# A minibinder's loop and sheet against a BPL/LPL catalytic domain

The starting design was a 69-residue minibinder that laid a long N-terminal loop and a β-sheet against its target, a BPL/LPL catalytic domain-containing protein from unclassified Verrucomicrobiota. All structures and outcomes here were computed predictions, untested by experiment.

Target sequence: MFHELIVIDDPTPRPGPLNMAVDEVLLTTARAAILRFYRWNAPSVSFGYCVRFDEAREIAGNRDVVRRWTGGGIVPHGEDLTYSIMSAENF

Starting design: RPYDFVLPVKPLKKVAPGRWEADDEFAFRDEDGELVEIPMHVVLERDGDRWTFTLTDEDGRTQTVTWRN

In silico complex, binder last:
Amino acid sequence: MFHELIVIDDPTPRPGPLNMAVDEVLLTTARAAILRFYRWNAPSVSFGYCVRFDEAREIAGNRDVVRRWTGGGIVPHGEDLTYSIMSAENF
Amino acid sequence: RPYDFVLPVKPLKKVAPGRWEADDEFAFRDEDGELVEIPMHVVLERDGDRWTFTLTDEDGRTQTVTWRN
Repeated sequence: MFHELIVIDDPTPRPGPLNMAVDEVLLTTARAAILRFYRWNAPSVSFGYCVRFDEAREIAGNRDVVRRWTGGGIVPHGEDLTYSIMSAENF
Repeated sequence: RPYDFVLPVKPLKKVAPGRWEADDEFAFRDEDGELVEIPMHVVLERDGDRWTFTLTDEDGRTQTVTWRN
């Protein structure tokens, strides 16, 4: 599993683009695995950077849509707490 | 052997006061670049100002991190 997890707990609901920007900054600057908890200010769908917008939009329906810089698929985000874990190997 | 682990963002479901759970798949790349997916049971618990996050795989192996707010 992970050698060490650094926790960031963000209680304030935020828009999807901000949530994704925070994840991006943490991955590009962190030297350890980061476990972050956060919330969304509106029903949302996130999708990985390789996923086509058309596909994400179709699944999202009326929800906000945001692209992740990371990989992975299409993920709905509702009322509850979201977590993410980012880890990069350092040289 | 550069590799990253980035878990796609995942919701947690509140199942009781002070307890959240999820069943997720953790995807990462091994040293050969192969994508490996591992089912994980995820539990977040709060007791007063103490938080505990526990990951459990299908073999029952766990990892726990605890912090205070």

The binder's loop ran along a target strand, with Phe5, Leu7, Lys10 and Leu12 making backbone hydrogen bonds to target Ser87, Ile85, Tyr83 and Leu81, respectively. Its sheet covered a largely hydrophobic target surface that included Phe2, Val7, Phe37 and Tyr83. Each mutant was made from and compared with the working design, the best so far, and only a predicted gain carried its replacements forward.

## The loop and the face of the sheet

Pro11Val/Trp67Phe gave a predicted loss. Loop position 11 traded target Val75 for Asp80, while the smaller ring at sheet position 67 still met target Val7 and Phe37. Binder Leu12 stopped packing against target Leu81, perhaps because removing the neighboring proline loosened the loop.

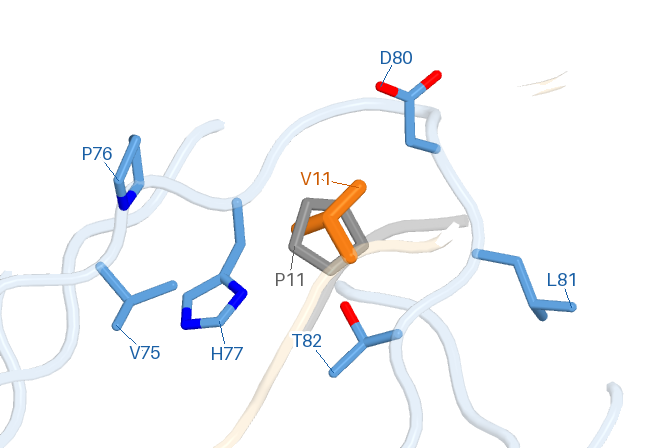
Pro11Val, with the old side chain gray, the new one orange, and target residues including Val75, Asp80 and Leu81 blue. Each close-up shows one of several predicted models, with close polar atoms joined by dashes; only those that persist from model to model count as bonds in the text.

Leu7Val/Asp57Ile left the prediction essentially unchanged and was not kept. Valine preserved leucine's contacts with target Tyr83 and Ile85, including the backbone bond, suggesting that position 7 did not need the longer side chain. Sheet position 57 exchanged target Met1 for Phe91.

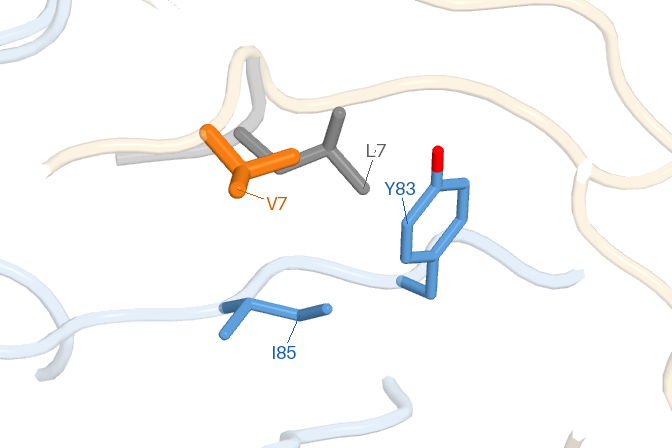
Leu7Val beside target Tyr83 and Ile85.

Phe5Lys/Trp67Val brought a large predicted loss, and the binder could not be placed reliably. The phenylalanine had rested on target Phe2, Ile85 and Ser87, and the tryptophan on target Val7 and Phe37. Removing both rings probably cost too much hydrophobic packing.

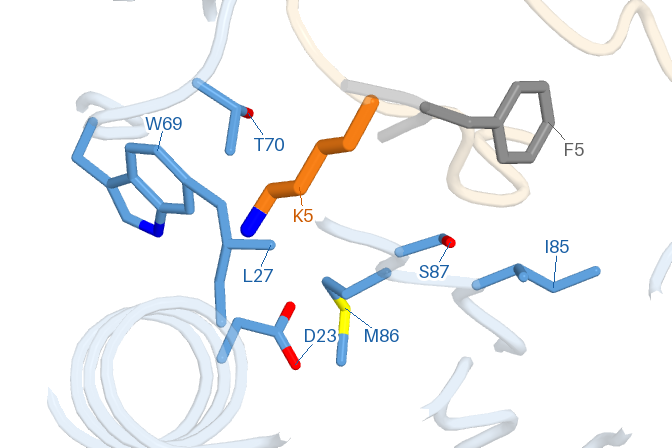
Phe5Lys, laid onto the earlier design's pose, near target Leu27, Ile85 and Ser87.

For Lys10Leu/Leu55Val, the predicted loss was also large. Lysine had lain along target Tyr83, and Leu55 had reached from the sheet to target Met1 and Phe2. Shorter side chains may have fit both places poorly, but no dependable structure emerged to show this.

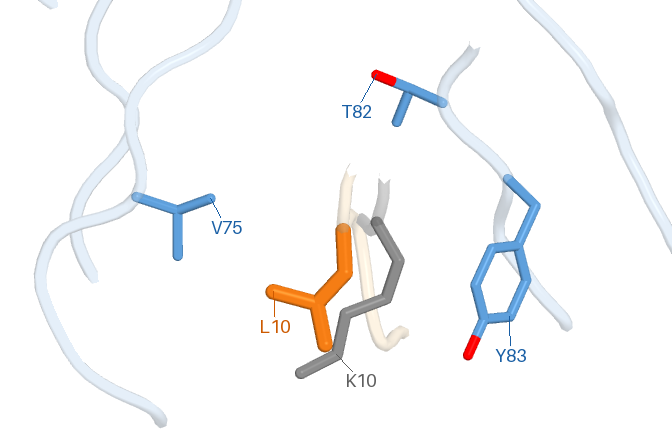
Lys10Leu near target Val75, Thr82 and Tyr83.

Asp57Trp/Arg61Tyr produced a predicted loss. Tryptophan kept aspartate's contact with target Met1 and added Phe2 and Phe91, while tyrosine settled against the same methionine, which arginine had only grazed. Binder Met40 lost its contact there, but the mostly richer packing did not explain the result.

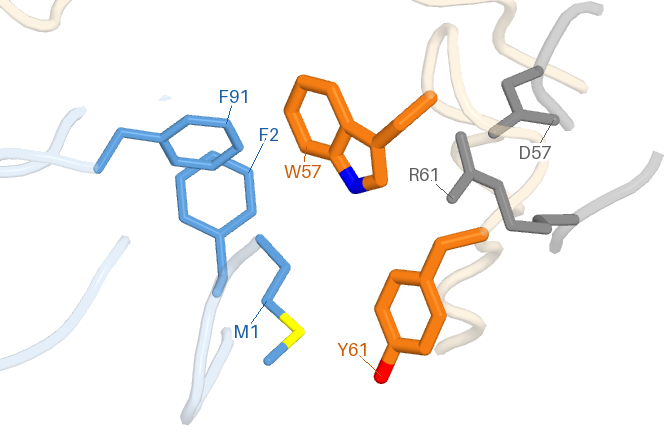
Asp57Trp/Arg61Tyr with target Met1, Phe2 and Phe91.

## Around target Tyr83

A large predicted loss followed Leu12Met/Phe53Met, and the binding arrangement became uncertain. The original residues had converged from loop and sheet on target Phe37 and Tyr83. Methionine is hydrophobic but flexible, so this patch plausibly depended on shape as well as greasiness.

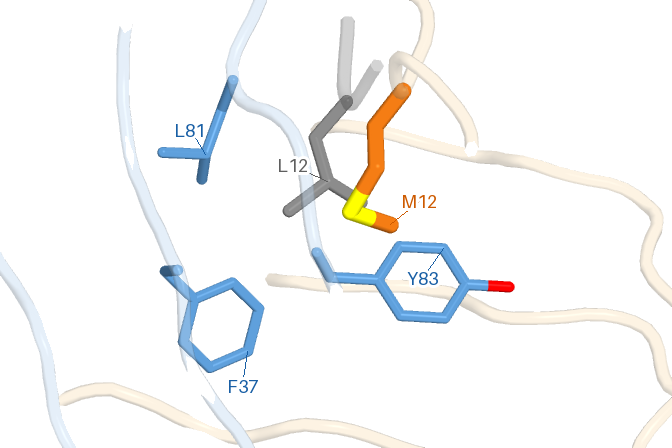
Leu12Met beside target Phe37, Leu81 and Tyr83.

Pro8Ile/Phe26Pro registered a predicted loss, again without a trustworthy placement. Binder Pro8 had only brushed target Arg68 and Tyr83, whereas Phe26 had leaned on target Ile85. Proline lacks a backbone NH, so it may have disturbed the binder's second strand besides removing an aromatic contact.

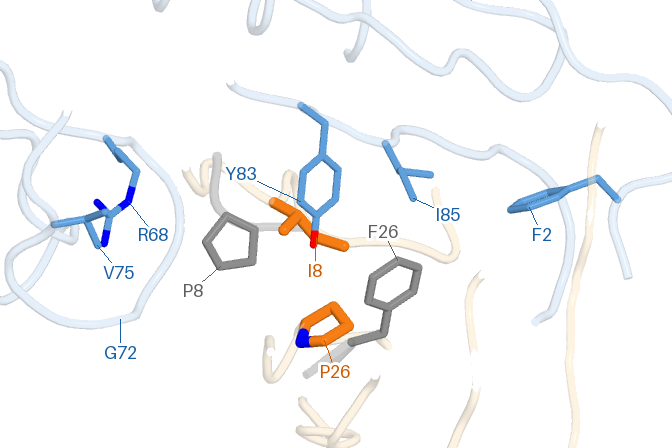
Pro8Ile/Phe26Pro among target Phe2, Arg68, Tyr83 and Ile85.

With Lys10Ala/Asp24Ile came a large predicted loss and no convincing complex. Both original side chains had touched target Tyr83, and the aspartate had hydrogen-bonded to it. Alanine offers little surface and isoleucine's side chain cannot make that bond, so either could have contributed.

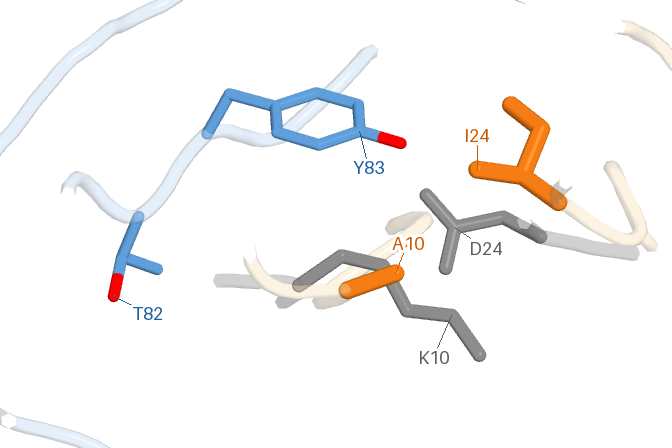
Lys10Ala/Asp24Ile next to target Thr82 and Tyr83.

## The front of the loop and the rim of the interface

Asp4Gly/Arg61His was about neutral in the prediction and was set aside. Before and after, position 4 merely skimmed the target around Ser87 and Ala88, as position 61 did at target Met1. Such marginal positions probably had little to lose.

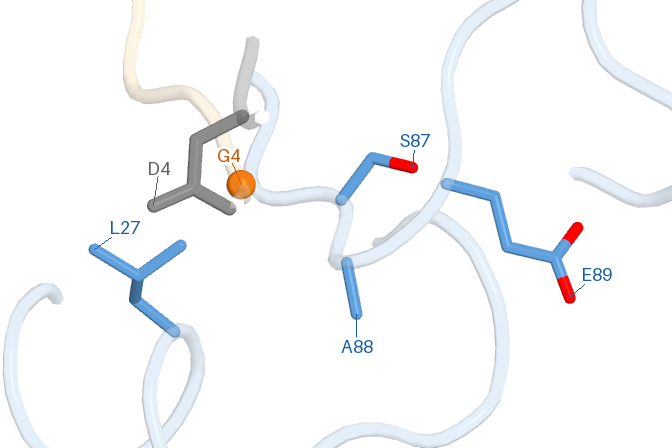
Asp4Gly near target Leu27, Ser87, Ala88 and Glu89.

Leu7Ala/Pro8Arg yielded a predicted gain and became the working design. Position 7 moved from target Tyr83 and Ile85 to Thr70 and Met86, and the backbone bond with target Ile85 passed to the new Arg8. Replacing proline freed a backbone NH, which may have let the loop settle differently, although neither replacement was tested alone.

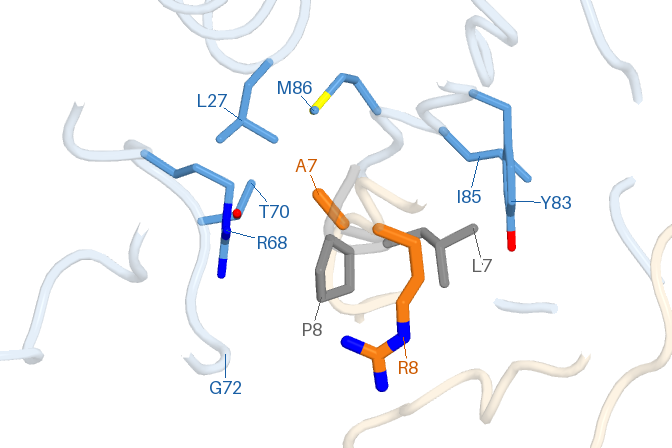
Leu7Ala/Pro8Arg with target Arg68, Thr70, Ile85 and Met86.

Tyr3Asn/Arg29Gln led to a predicted loss. The original residues had lightly touched target Ala88 and Asn90, respectively, and their successors found no lasting partner. Contacts this faint offered little explanation.

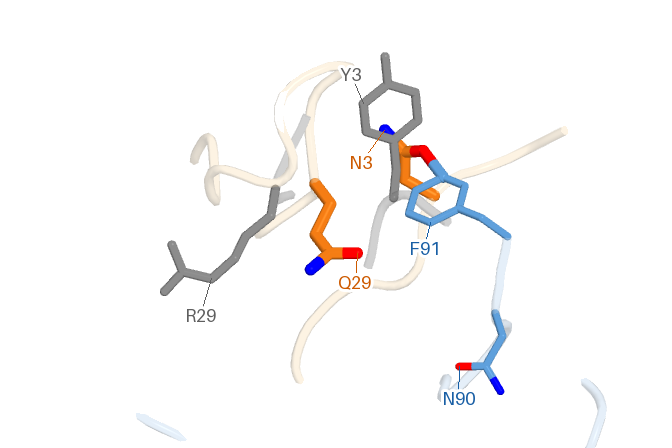
Tyr3Asn/Arg29Gln near target Asn90 and Phe91.

Tyr3Ser/Gln63Val suffered a large predicted loss, leaving the binder's position unresolved. Tyr3 had been peripheral, but Gln63 had packed against target Met1 and Phe2 and hydrogen-bonded to the latter's backbone. Valine's short, nonpolar side chain could not supply that bond, one possible cause.

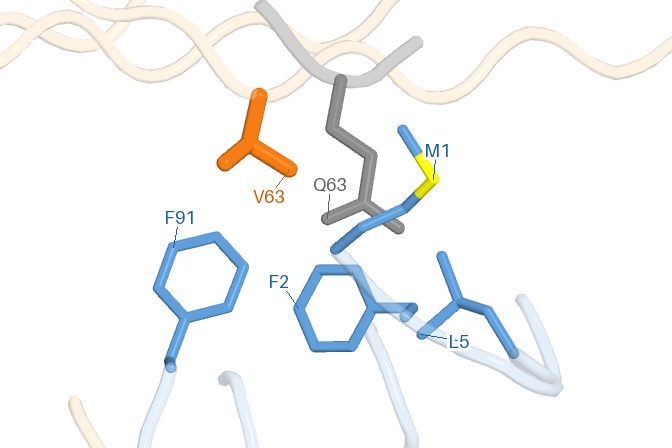
Gln63Val beside target Met1, Phe2, Leu5 and Phe91.

## The middle of the loop and the hydrophobic patches

Val9Pro/Lys10Tyr delivered a predicted gain, and both replacements joined the working design. Valine had by then packed only against target Arg68, whereas proline also reached Met20, Tyr38 and Ser84. Tyrosine retained the packing and backbone bond with target Tyr83 and added Val75. The loop readjusted, with binder Val6 gaining a backbone bond to target Ile85 as Arg8 lost its own. A rigid ring followed by a broad aromatic seemed to fit this stretch more closely.

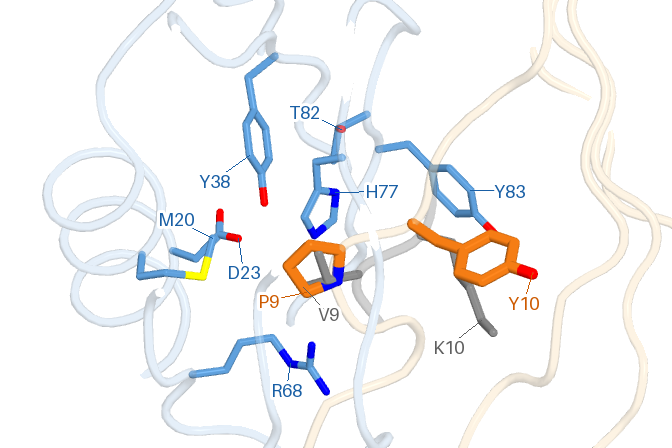
Val9Pro/Lys10Tyr among target Met20, Tyr38, Arg68 and Tyr83.

The prediction for Leu44Ile/Gln63Phe was a large loss. Isoleucine still met target Phe37, and phenylalanine added target Leu5 but gave up the hydrogen bond to the backbone of target Phe2. As with valine at position 63, that missing bond was a plausible cause, though contacts at binder Arg8 and Pro9 also disappeared.

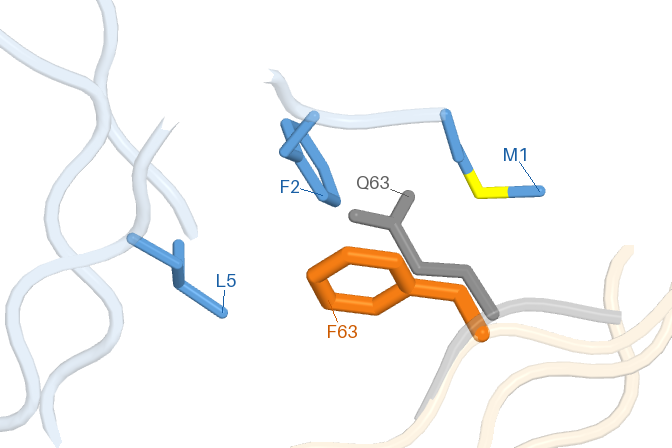
Gln63Phe with target Met1, Phe2 and Leu5.

Arg8Trp/Leu12Phe likewise ended in a large predicted loss. Tryptophan removed a positive charge close to target Arg68, but also arginine's hydrogen bond to the backbone of target Gly72. Phenylalanine kept leucine's packing partners yet lost the backbone bond to target Leu81. Those bonds may have mattered more than relief from charge repulsion.

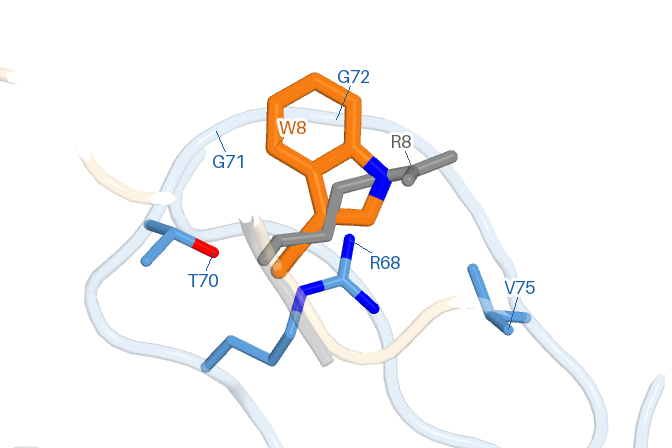
Arg8Trp beside target Arg68, Gly71 and Gly72.

Pro9Gly/Trp67Phe showed a large predicted loss. Glycine hardly engaged the site around target Tyr38 and Ser84 that proline had occupied, while position 67 kept target Val7 and Phe37. An emptier site and a floppier loop were likely contributors, although Trp67Phe had also appeared in an earlier loss.

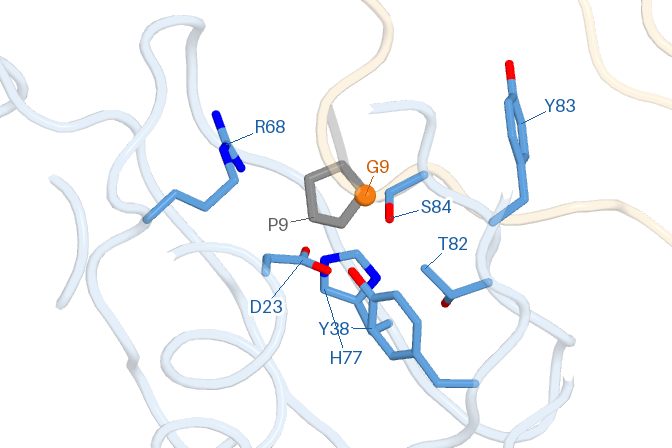
Pro9Gly near target Tyr38, Arg68 and Ser84.

## Along the target strand from Leu81 to Ile85

Val6Ile/Tyr10Lys resulted in a predicted loss. Isoleucine reproduced valine's contacts with target Phe2 and Ile85, but the restored lysine lacked tyrosine's packing against target Val75. Binder Arg8 also let go of target Arg68 and Gly72, suggesting that the loop's positions were coupled.

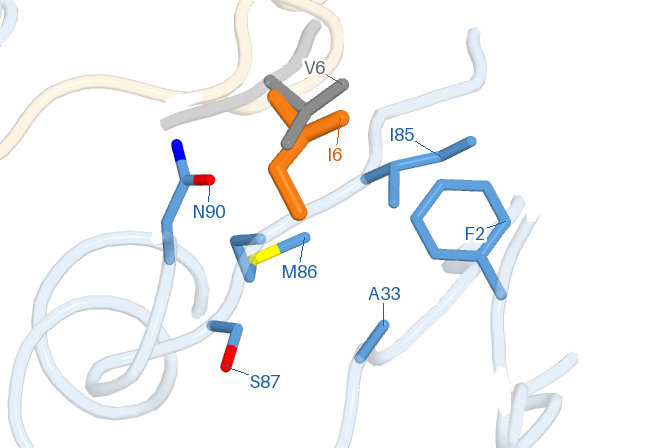
Val6Ile next to target Phe2, Ile85 and Ser87.

Another predicted loss came from Tyr10Lys/Pro11Thr. Threonine packed against target Asp80, which proline had only approached, but position 10 again lost target Val75 and binder Arg8 lost the same partners. The repeated pattern pointed to a preference for tyrosine over lysine, without isolating it.

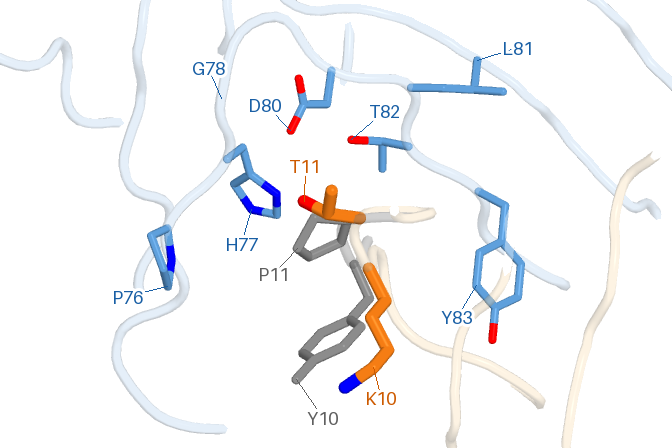
Tyr10Lys/Pro11Thr with target His77, Asp80 and Tyr83.

Tyr3Ala/Leu12His incurred a large predicted loss. Alanine gave up the contact that tyrosine now made with target Leu27. Histidine held the backbone bond to target Leu81 and still touched Tyr83, but no longer packed against Phe37 or Leu81. Its polar ring probably suited this hydrophobic patch poorly.

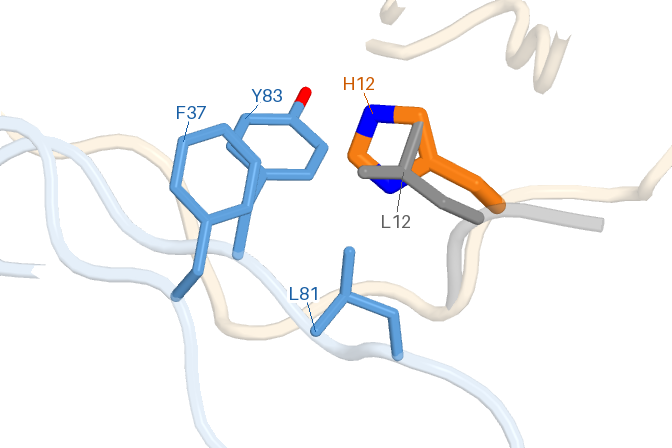
Leu12His beside target Phe37, Leu81 and Tyr83.

## The whole interface

The best design carried Leu7Ala/Pro8Arg/Val9Pro/Lys10Tyr, all in the loop. It represented a large predicted gain over the start, with a confidently modelled interface.

Final design: RPYDFVARPYPLKKVAPGRWEADDEFAFRDEDGELVEIPMHVVLERDGDRWTFTLTDEDGRTQTVTWRN

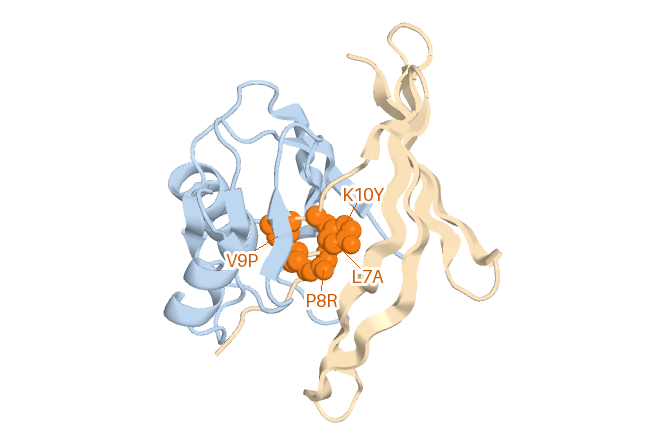
The final complex, with the target pale blue, the binder pale orange, and the side chains of Leu7Ala/Pro8Arg/Val9Pro/Lys10Tyr as orange spheres.

Because replacements came in pairs, the preferences of single positions remained inferences. The predictions favored a loop whose backbone paired with target Leu81, Tyr83 and Ile85. Along it, they favored a small residue at 7 together with an arginine at 8 able to reach target Gly72, proline at 9 against target Met20 and Tyr38, tyrosine at 10 across target Val75 and Tyr83, and leucine at 12 beside target Phe37.

On the binder's sheet, they favored keeping aromatic Phe26, Phe53 and Trp67 over the hydrophobic surface, along with the hydrogen bonds from Asp24 to target Tyr83 and from Gln63 to the backbone of target Phe2. Binder positions 4, 57 and 61 tolerated some change, though bulky aromatics at 57 and 61 together did not help. The predictions disfavored mutants that removed the rings at 3 or 5, shrank Trp67, put glycine at 9, replaced Leu12, or traded a well-placed hydrogen bond for more hydrophobic surface.